Engineer: The target is an antibiotic biosynthesis monooxygenase from Alphaproteobacteria: MTALTIIVEFETHEGREEEFTALIREHARKTLEEEPGCLRFEVIKPIERDGTPIPNKVMVNELYANEAAVTAHENNPRLTRVRAANAPLLKSSRLILARSLSAKTTDQGLTPQQLNASNDD

The starting nanobody is: QLQLVESGGGLVQAGGSMRLSCAASGTGILVEMGWHRQAPGKQRELVAKIRLYGTDYDDSVKGRFTISRDNTKNTVYLQMNSLKVEDTAVYYCAALPDSYTDDWYWGQGTQVTVSS

The predicted pose of the binder on its target:
Amino acid sequence: MTALTIIVEFETHEGREEEFTALIREHARKTLEEEPGCLRFEVIKPIERDGTPIPNKVMVNELYANEAAVTAHENNPRLTRVRAANAPLLKSSRLILARSLSAKTTDQGLTPQQLNASNDD
Amino acid sequence: QLQLVESGGGLVQAGGSMRLSCAASGTGILVEMGWHRQAPGKQRELVAKIRLYGTDYDDSVKGRFTISRDNTKNTVYLQMNSLKVEDTAVYYCAALPDSYTDDWYWGQGTQVTVSS
């Protein structure tokens, strides 16, 4: 069984990004608490090269242990209420389903923790 | 806007088979697609659905109907075998584009008539 990544790009209506971000962050927290098969649920903000946030764009990066974990997420009864709350805030979304082609031991970079430990050089 | 175009349907004798098709516009992944039906004088009911990795069937069609998806198209199929007169209904395709909205889309419906 192979771990699966789900990436979703959201575009919010103008003026609704802050509200959507709060809702999706709470959804991420609850998903991690409720679903042992959800290994990562990260809410991220697209930025320009100079760090300027791109308006009305929010993304999530989700990692699931296997196909059964994705099915469990899709069947979570809380998701009905999440969809209803999000629908008026969103202009569009796009879902990407993916799996890693990288080897765990050779393609890993440093974690932020590892980088912070070395910054005292 | 997501558009659903149904095809198939028509008249078939009991015991026969029929395949319905539903093509969705666009190239994005849809998290759920499925078929509902409405018989004369009855409420619309779920027949079969396909999610990213799972399928579900109404008990009345389990073992007789198979839902499938063409991975190279946004197209879902309903293969209906061993048809019964009580399967007579208008069959509607439905789709949900992602897990985070409730923007359901519906096709126009296609009539399936099973004669004894």

Analyst: All structures and binding effects here are computed estimates, untested by experiment.

Engineer: Numbering each chain sequentially, what does R51M/S99P do? Binder Arg51 in CDR2 touches target Glu74, and Ser99 in CDR3 has a backbone hydrogen bond to target Arg83.

Analyst: Predicted binding is greatly improved, and this becomes the parent sequence. Met51 contacts target Glu74 and Asn75, while Pro99 keeps the bond and adds target Val8 and Leu95. Binder Thr101 also reaches target Ala87. Proline may stiffen the loop against the nonpolar strand residues, though either mutation could contribute.

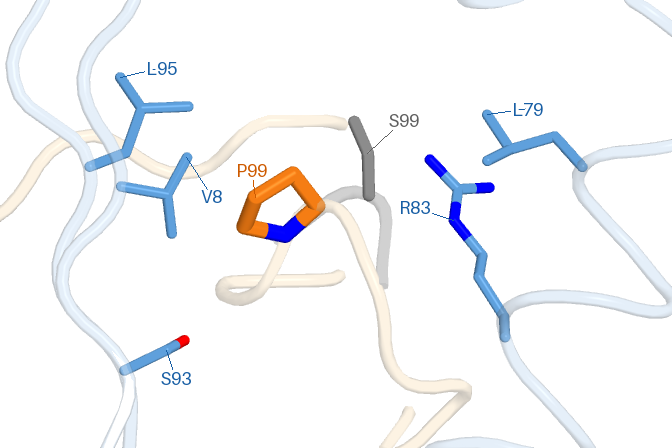
S99P is shown with the old side chain gray, the new orange, and target residues including Val8, Arg83 and Leu95 blue. The close-ups each come from a single predicted structure, whose polar contacts are dashed; only those that persist from model to model count as bonds in the text.

Engineer: And Y100I/T101P? Binder Tyr100 sits against target Phe10, His27 and Leu79, hydrogen bonding to Glu62, His73 and, by its backbone, Asn86. Binder Thr101 touches target Ala87 and Leu90.

Analyst: The modelled interface deteriorates. The nanobody sits differently, and neither new residue holds a steady contact. Losing tyrosine's ring and hydroxyl may remove an anchor, or a second proline may distort the loop.

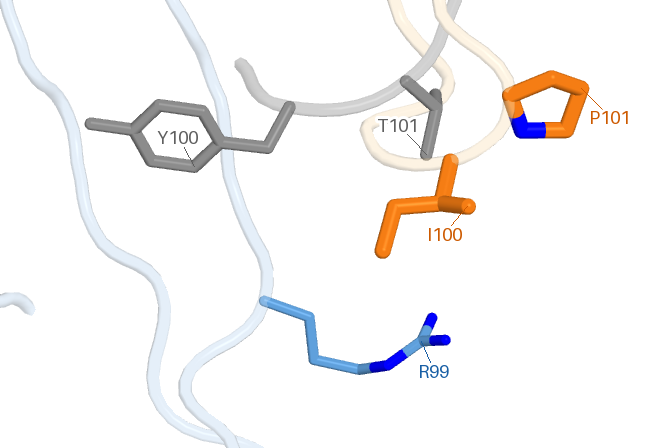
Y100I/T101P appears near target Arg99, with the parent overlaid.

Engineer: What about V31S/L52I/Y100V? Besides Tyr100, it changes binder Val31 in CDR1, which grazes target Glu74, Arg83 and Leu95, and binder Leu52, which rests on target Val70 and Glu74.

Analyst: This candidate is expected to be a much weaker binder. It has no reliable placement, so contacts cannot explain the result, although valine could not reproduce tyrosine's side-chain hydrogen bonds.

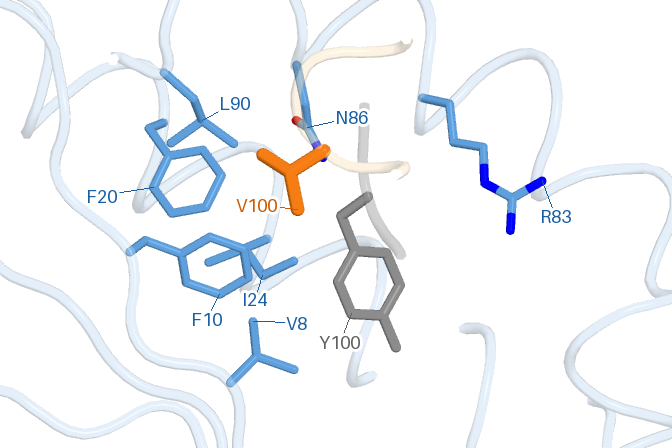
Y100V is overlaid on the parent's pose near target Val8, Phe10 and Asn86.

Engineer: How does G54D/T101M/D102E fare? Binder Gly54 skims target Thr71, Thr101 meets target Ala87 and Leu90, and Asp102 lies against target Arg83.

Analyst: It is inferior by the score. Asp54 contacts target Thr71, Met101 touches target Leu90 and Ser92, and Glu102 forms a salt bridge with target Arg83. Binder Pro99 loses target Val8, but the contacts offer no clear explanation.

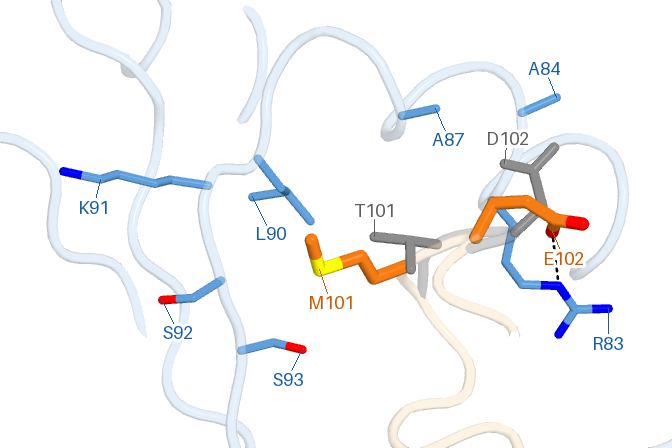
T101M/D102E is drawn with target Arg83, Ala87, Leu90 and Ser92.

Engineer: Consider L52K/T101F. Binder Leu52 covers target Val70 and Glu74, and binder Thr101 touches target Ala87 and Leu90.

Analyst: The pair is predicted to be strongly deleterious, and no dependable pose emerges. A charge beside nonpolar Val70 of the target may be costly, or phenylalanine may crowd the loop.

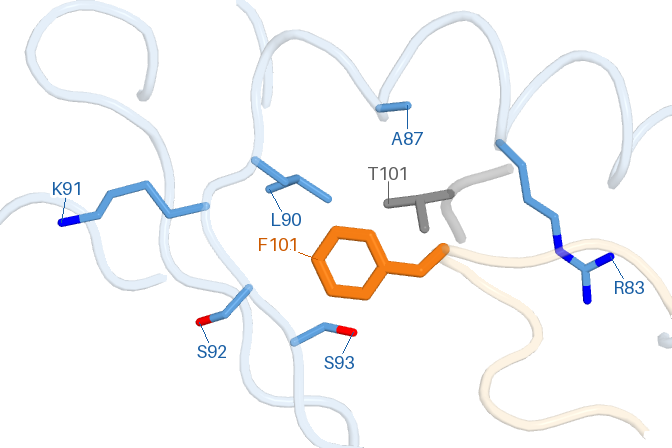
T101F is shown beside target Ala87, Leu90 and Ser92.

Engineer: And V31A/M51G/Y53F? Binder Val31 makes only glancing contacts, Met51 touches target Glu74 and Asn75, and binder Tyr53 lies on target Leu4, Glu67, Val70 and Leu97.

Analyst: Predicted binding is essentially unchanged, so the parent sequence stays. Ala31 and Gly51 hardly reach the target, while Phe53 retains all of tyrosine's partners. That suggests the hydroxyl is dispensable on this largely nonpolar patch.

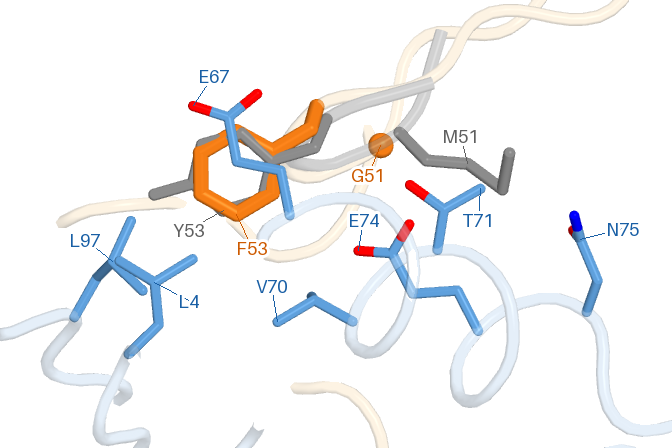
M51G/Y53F appears with target Leu4, Val70, Glu74 and Leu97.

Engineer: What does I29Y/Y100R do? Binder Ile29 in CDR1 touches target Leu95, and Tyr100 fills the pocket around target Phe10 and Glu62.

Analyst: The modelled interface deteriorates sharply. In an altered pose, Tyr29 meets target Glu74 and Arg100 only brushes target Arg94. Arginine probably suits the partly nonpolar pocket poorly, though its effect is not isolated.

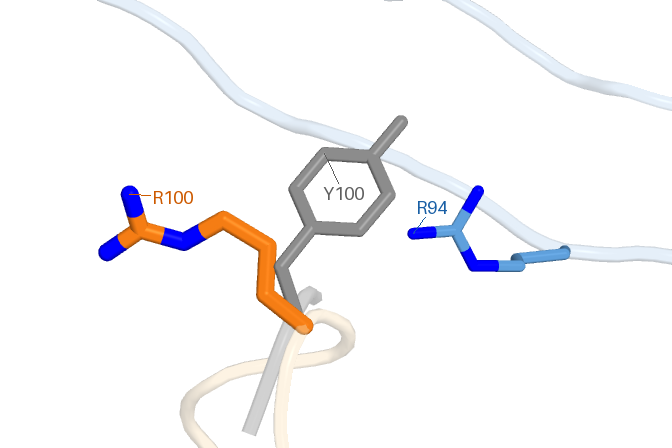
Y100R is drawn near target Arg94, with the parent overlaid.

Engineer: How about Y53E/L96Y? Binder Tyr53 covers the patch around target Leu4 and Glu67, and binder Leu96 in CDR3 touches target Arg83.

Analyst: Predicted binding is greatly reduced, with no trustworthy placement. Glutamate would bring a negative charge near target Glu67 and its nonpolar neighbours, and the bulkier Tyr96 may also fit badly.

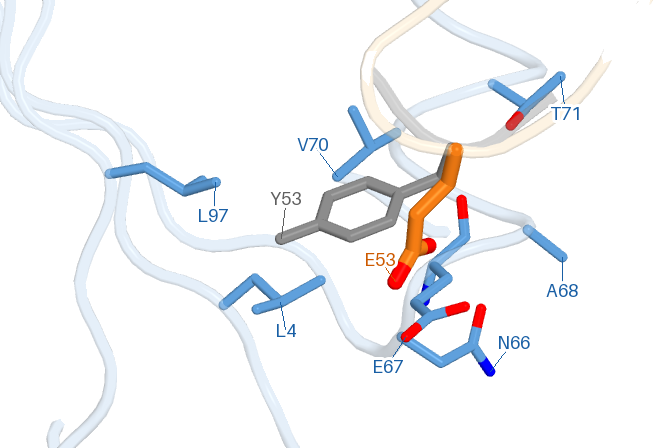
Y53E is overlaid on the parent's pose beside target Leu4, Glu67 and Val70.

Engineer: Take Y100H/D102M. Binder Tyr100 hydrogen bonds to target Glu62 and His73, while binder Asp102 rests against target Arg83.

Analyst: This is expected to be a weaker binder. The pose changes, leaving neither new residue in consistent contact. Histidine is aromatic but may be too short to replace tyrosine, and methionine removes a charge that complements the target's arginine.

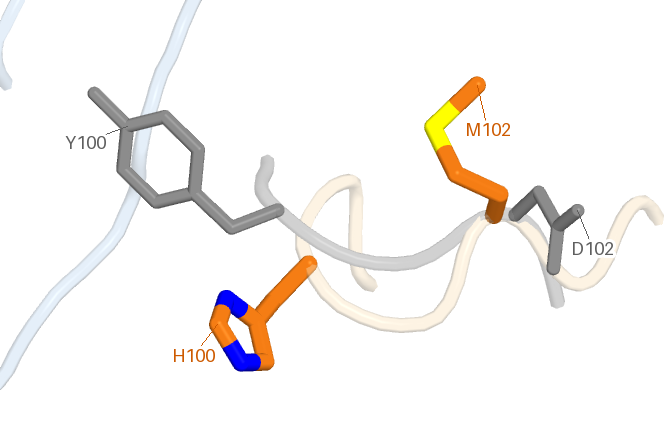
Y100H/D102M is shown with the parent overlaid.

Engineer: And M51N/P99E? Binder Met51 contacts target Glu74 and Asn75, and binder Pro99 contacts target Val8, Leu95 and Arg83.

Analyst: The combination is predicted to be deleterious. The nanobody shifts, with Asn51 bonding to target Arg83 and Ser93, and Glu99 just grazing target Leu95 and Ile96. A flexible, charged residue may be a poor substitute in proline's nonpolar surroundings.

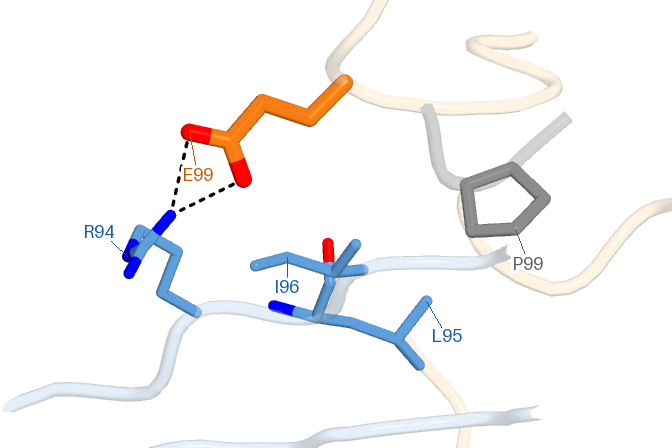
P99E appears near target Arg94, Leu95 and Ile96, with the parent overlaid.

Engineer: What of V31D/Y53E? Binder Val31 lightly touches target Glu74, and Tyr53 occupies the patch containing target Glu67.

Analyst: It is far inferior by the score, and its placement is uncertain. Both mutations would put acids near target glutamates, so charge repulsion is a plausible cause.

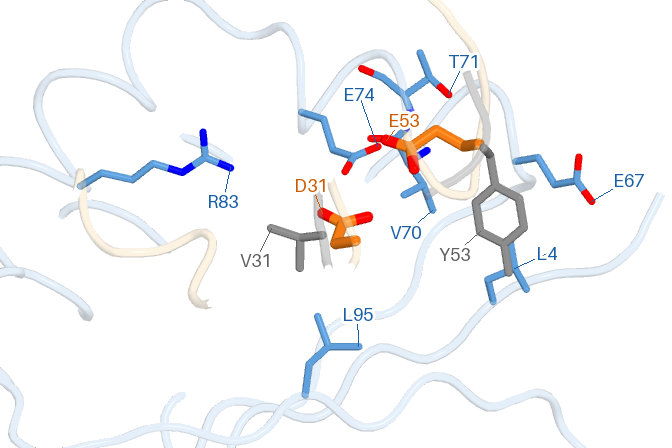
V31D/Y53E is overlaid on the parent's pose near target Glu67, Glu74 and Arg83.

Engineer: How does M51G/P99S compare? Binder Met51 lies along target Glu74 and Asn75, and binder Pro99 against target Val8 and Leu95.

Analyst: Predicted binding is reduced. Gly51 scarcely reaches target Glu74, and Ser99 keeps the backbone bond to target Arg83 without proline's packing. M51G also appears in the neutral candidate, which casts suspicion on P99S without isolating it.

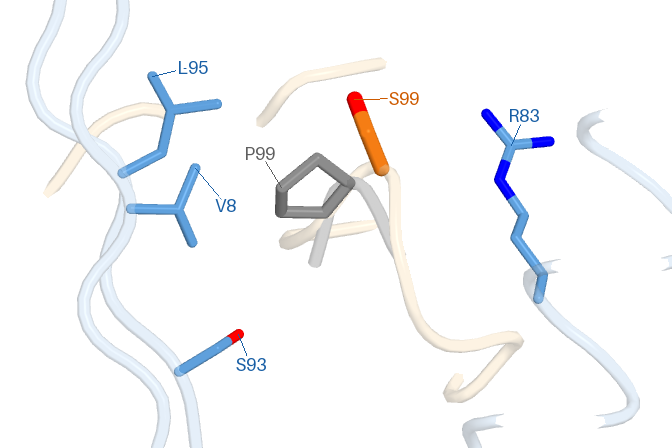
P99S is drawn with target Val8, Arg83, Ser93 and Leu95.

Engineer: And V31N/M51Y/Y53N? Binder Val31 skims target Glu74, Met51 rests on it, and Tyr53 spans target Leu4, Val70 and Leu97.

Analyst: The modelled interface deteriorates severely, leaving no convincing pose. Small, polar asparagine probably cannot cover the patch as a ring does, although the other mutations may share the blame.

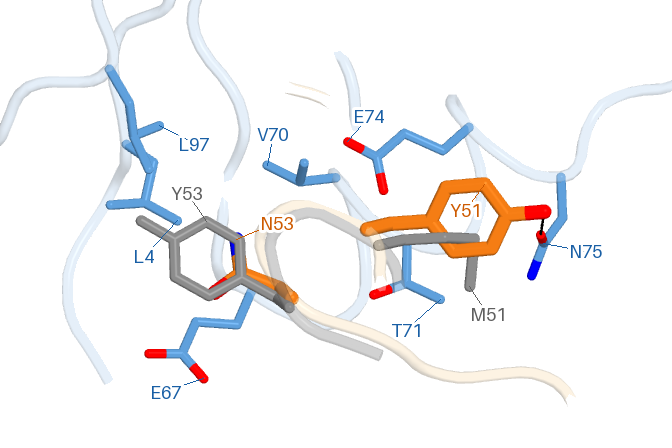
M51Y/Y53N is shown with target Leu4, Val70, Glu74 and Asn75.

Engineer: What happens with Y53I/D98E? Binder Tyr53 touches target Leu4, Glu67, Val70 and Leu97, and binder Asp98 hydrogen bonds to target Ser93.

Analyst: The candidate is inferior by the score. Ile53 gains a backbone bond to target Glu74 but misses Leu97, and binder Glu98 lacks the hydrogen bond. Binder Pro99 also loses its bond to target Arg83. Position 53 may need a ring's reach as well as its nonpolar character.

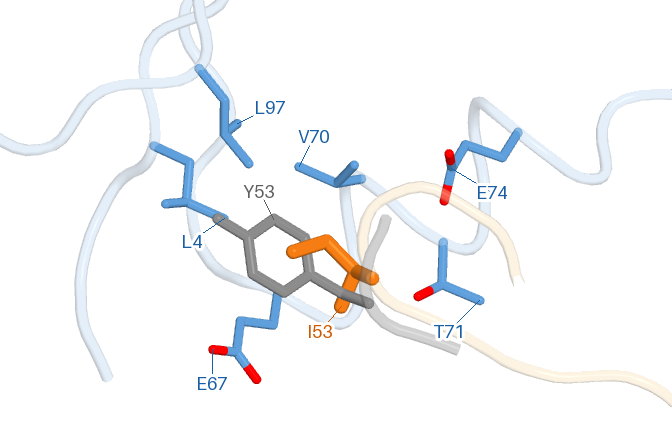
Y53I appears among target Leu4, Val70, Glu74 and Leu97.

Engineer: Consider D98T/D103N. Binder Asp98 bonds to target Ser93, while Asp103 just brushes target Ala87.

Analyst: This is expected to be a stronger binder and becomes the parent sequence. Thr98 and Asn103 touch those partners only lightly. Binder Glu32 gains a salt bridge with target Arg83, and Pro99's backbone bond moves to target Ser93. Removing two negative charges may let CDR3 settle differently.

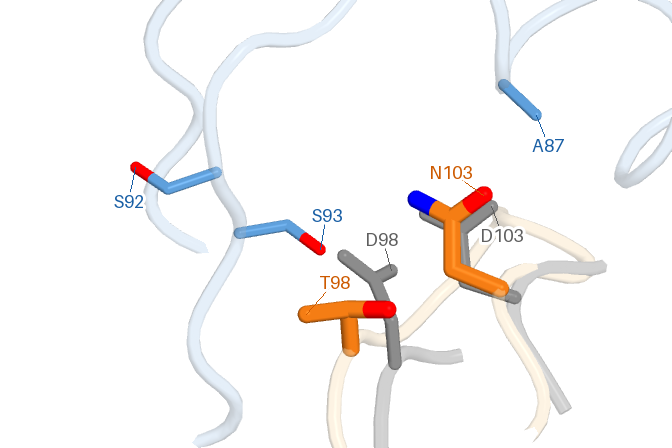
D98T/D103N is drawn beside target Ala87, Ser92 and Ser93.

Engineer: On that parent, what about G54M/Y100I/D102L? Binder Gly54 has a backbone bond to target Thr71, Tyr100 bonds to target His27, Glu62 and His73, and binder Asp102 touches target Arg83 and Ala84.

Analyst: Predicted binding is reduced. The nanobody repositions, putting Met54 on target Leu90 and Ser92 and binder Ile100 on target Ile96, while Leu102 has no stable partner. The missing tyrosine anchor is again a likely contributor.

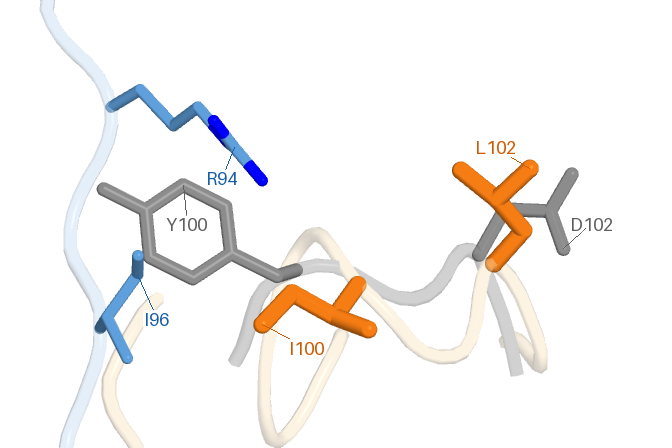
Y100I/D102L appears near target Arg94 and Ile96, with the parent overlaid.

Engineer: And V31A/Y53F/G54T? Binder Val31 remains peripheral, Tyr53 spans the patch around target Val70, and Gly54 bonds to target Thr71.

Analyst: These mutations are predicted to be beneficial and pass into the parent sequence. Ala31 stays peripheral, Phe53 keeps the patch, and Thr54 rests against target Thr71. Binder Thr98 gains target Val8 and a bond to Ser93, though binder Pro99 loses its Val8 contact. Threonine's added surface at 54 may help, but no candidate tests it alone.

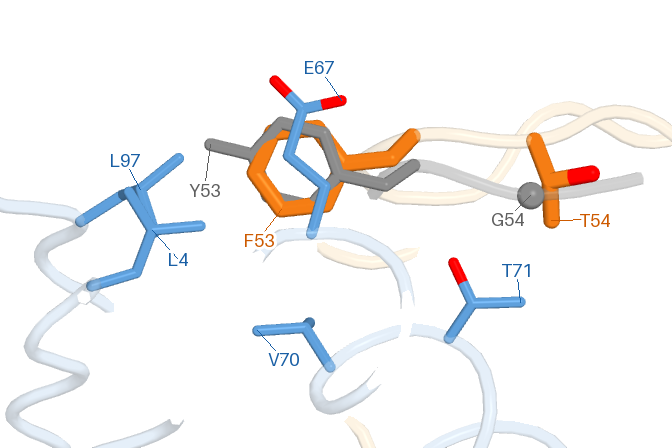
Y53F/G54T is shown with target Leu4, Glu67, Val70, Thr71 and Leu97.

Engineer: How does P99V/N103K fare? Binder Pro99 now has its backbone bond to target Arg83 again, and Asn103 hydrogen bonds to the backbone of target Ala87 and Leu90.

Analyst: The modelled interface deteriorates. Val99 keeps the bond and adds target Leu79, but Lys103 merely grazes target Ala87. Losing asparagine's hydrogen bonds, proline's rigidity or both probably outweighs the new contact.

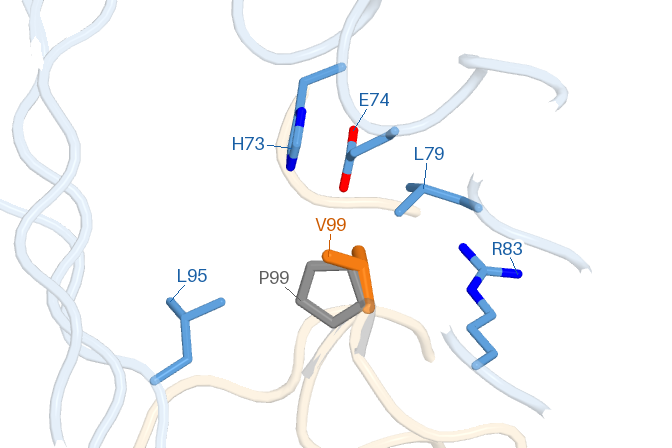
P99V is drawn near target Leu79, Arg83 and Leu95.

Engineer: What about I29P/P99G/D102E? Binder Ile29 touches target Leu95 and Leu97, while binder Pro99 and Asp102 both make backbone bonds to target Arg83.

Analyst: This candidate is expected to be a weaker binder. Pro29 retains only target Leu95, Gly99 keeps its bond, and Glu102 touches target Arg83 and Ala84 without the backbone bond. Binder Thr54 shifts from target Thr71 to Glu74. Reduced CDR1 packing and a looser CDR3 could both matter.

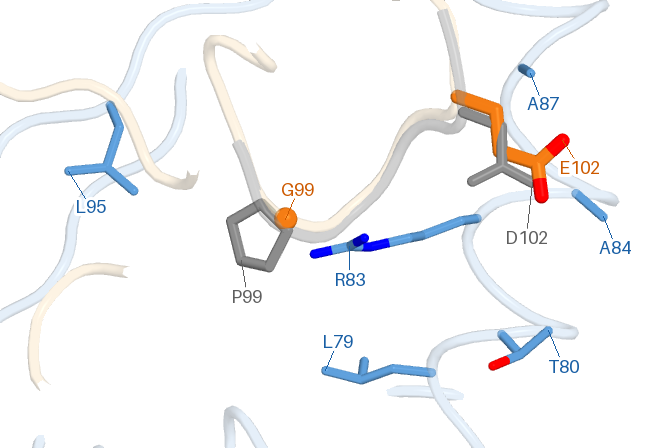
P99G/D102E appears with target Leu79, Arg83, Ala84 and Leu95.

Engineer: Which design is best overall?

Analyst: The one carrying V31A/R51M/Y53F/G54T/D98T/S99P/D103N, whose interface is confidently modelled and whose predicted binding is greatly improved over the start: QLQLVESGGGLVQAGGSMRLSCAASGTGILAEMGWHRQAPGKQRELVAKIMLFTTDYDDSVKGRFTISRDNTKNTVYLQMNSLKVEDTAVYYCAALPTPYTDNWYWGQGTQVTVSS

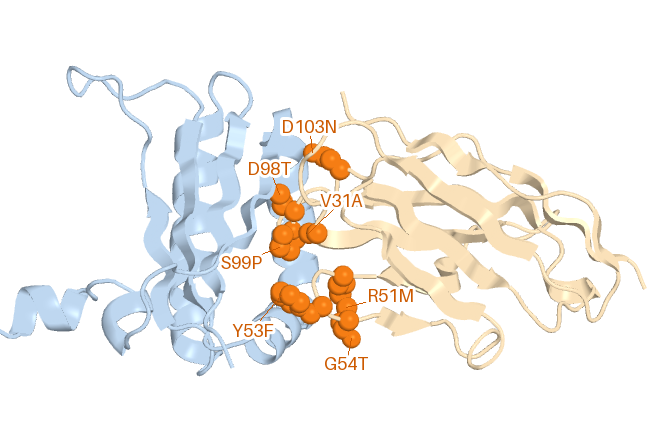
The whole complex shows the target pale blue, the binder pale orange, and side chains differing from the start as orange spheres.

Engineer: What does this target want from a binder?

Analyst: The predictions favor two aromatic anchors. Binder Tyr100 sets its ring among target Val8, Phe10, His27, Phe41 and Leu79 and hydrogen bonds to Glu62 and His73. Phenylalanine or tyrosine at binder position 53 covers target Leu4, Glu67, Val70 and Leu97.

Around them, the favored binder has nonpolar Ile29 on the target's Leu95 strand, with Met51, Leu52 and Thr54 along the target helix bearing Glu74. In CDR3, it has rigid Pro99 and neutral, polar Thr98 and Asn103, which bond to target Ser93 and the backbone of Ala87 and Leu90, respectively. Binder Glu32 and Asp102 engage target Arg83.

The predictions disfavor replacing binder Tyr100 or Pro99, putting acidic or other nonaromatic residues at 53, and placing lysine at 52. Because every candidate combines mutations, each of these preferences remains an inference.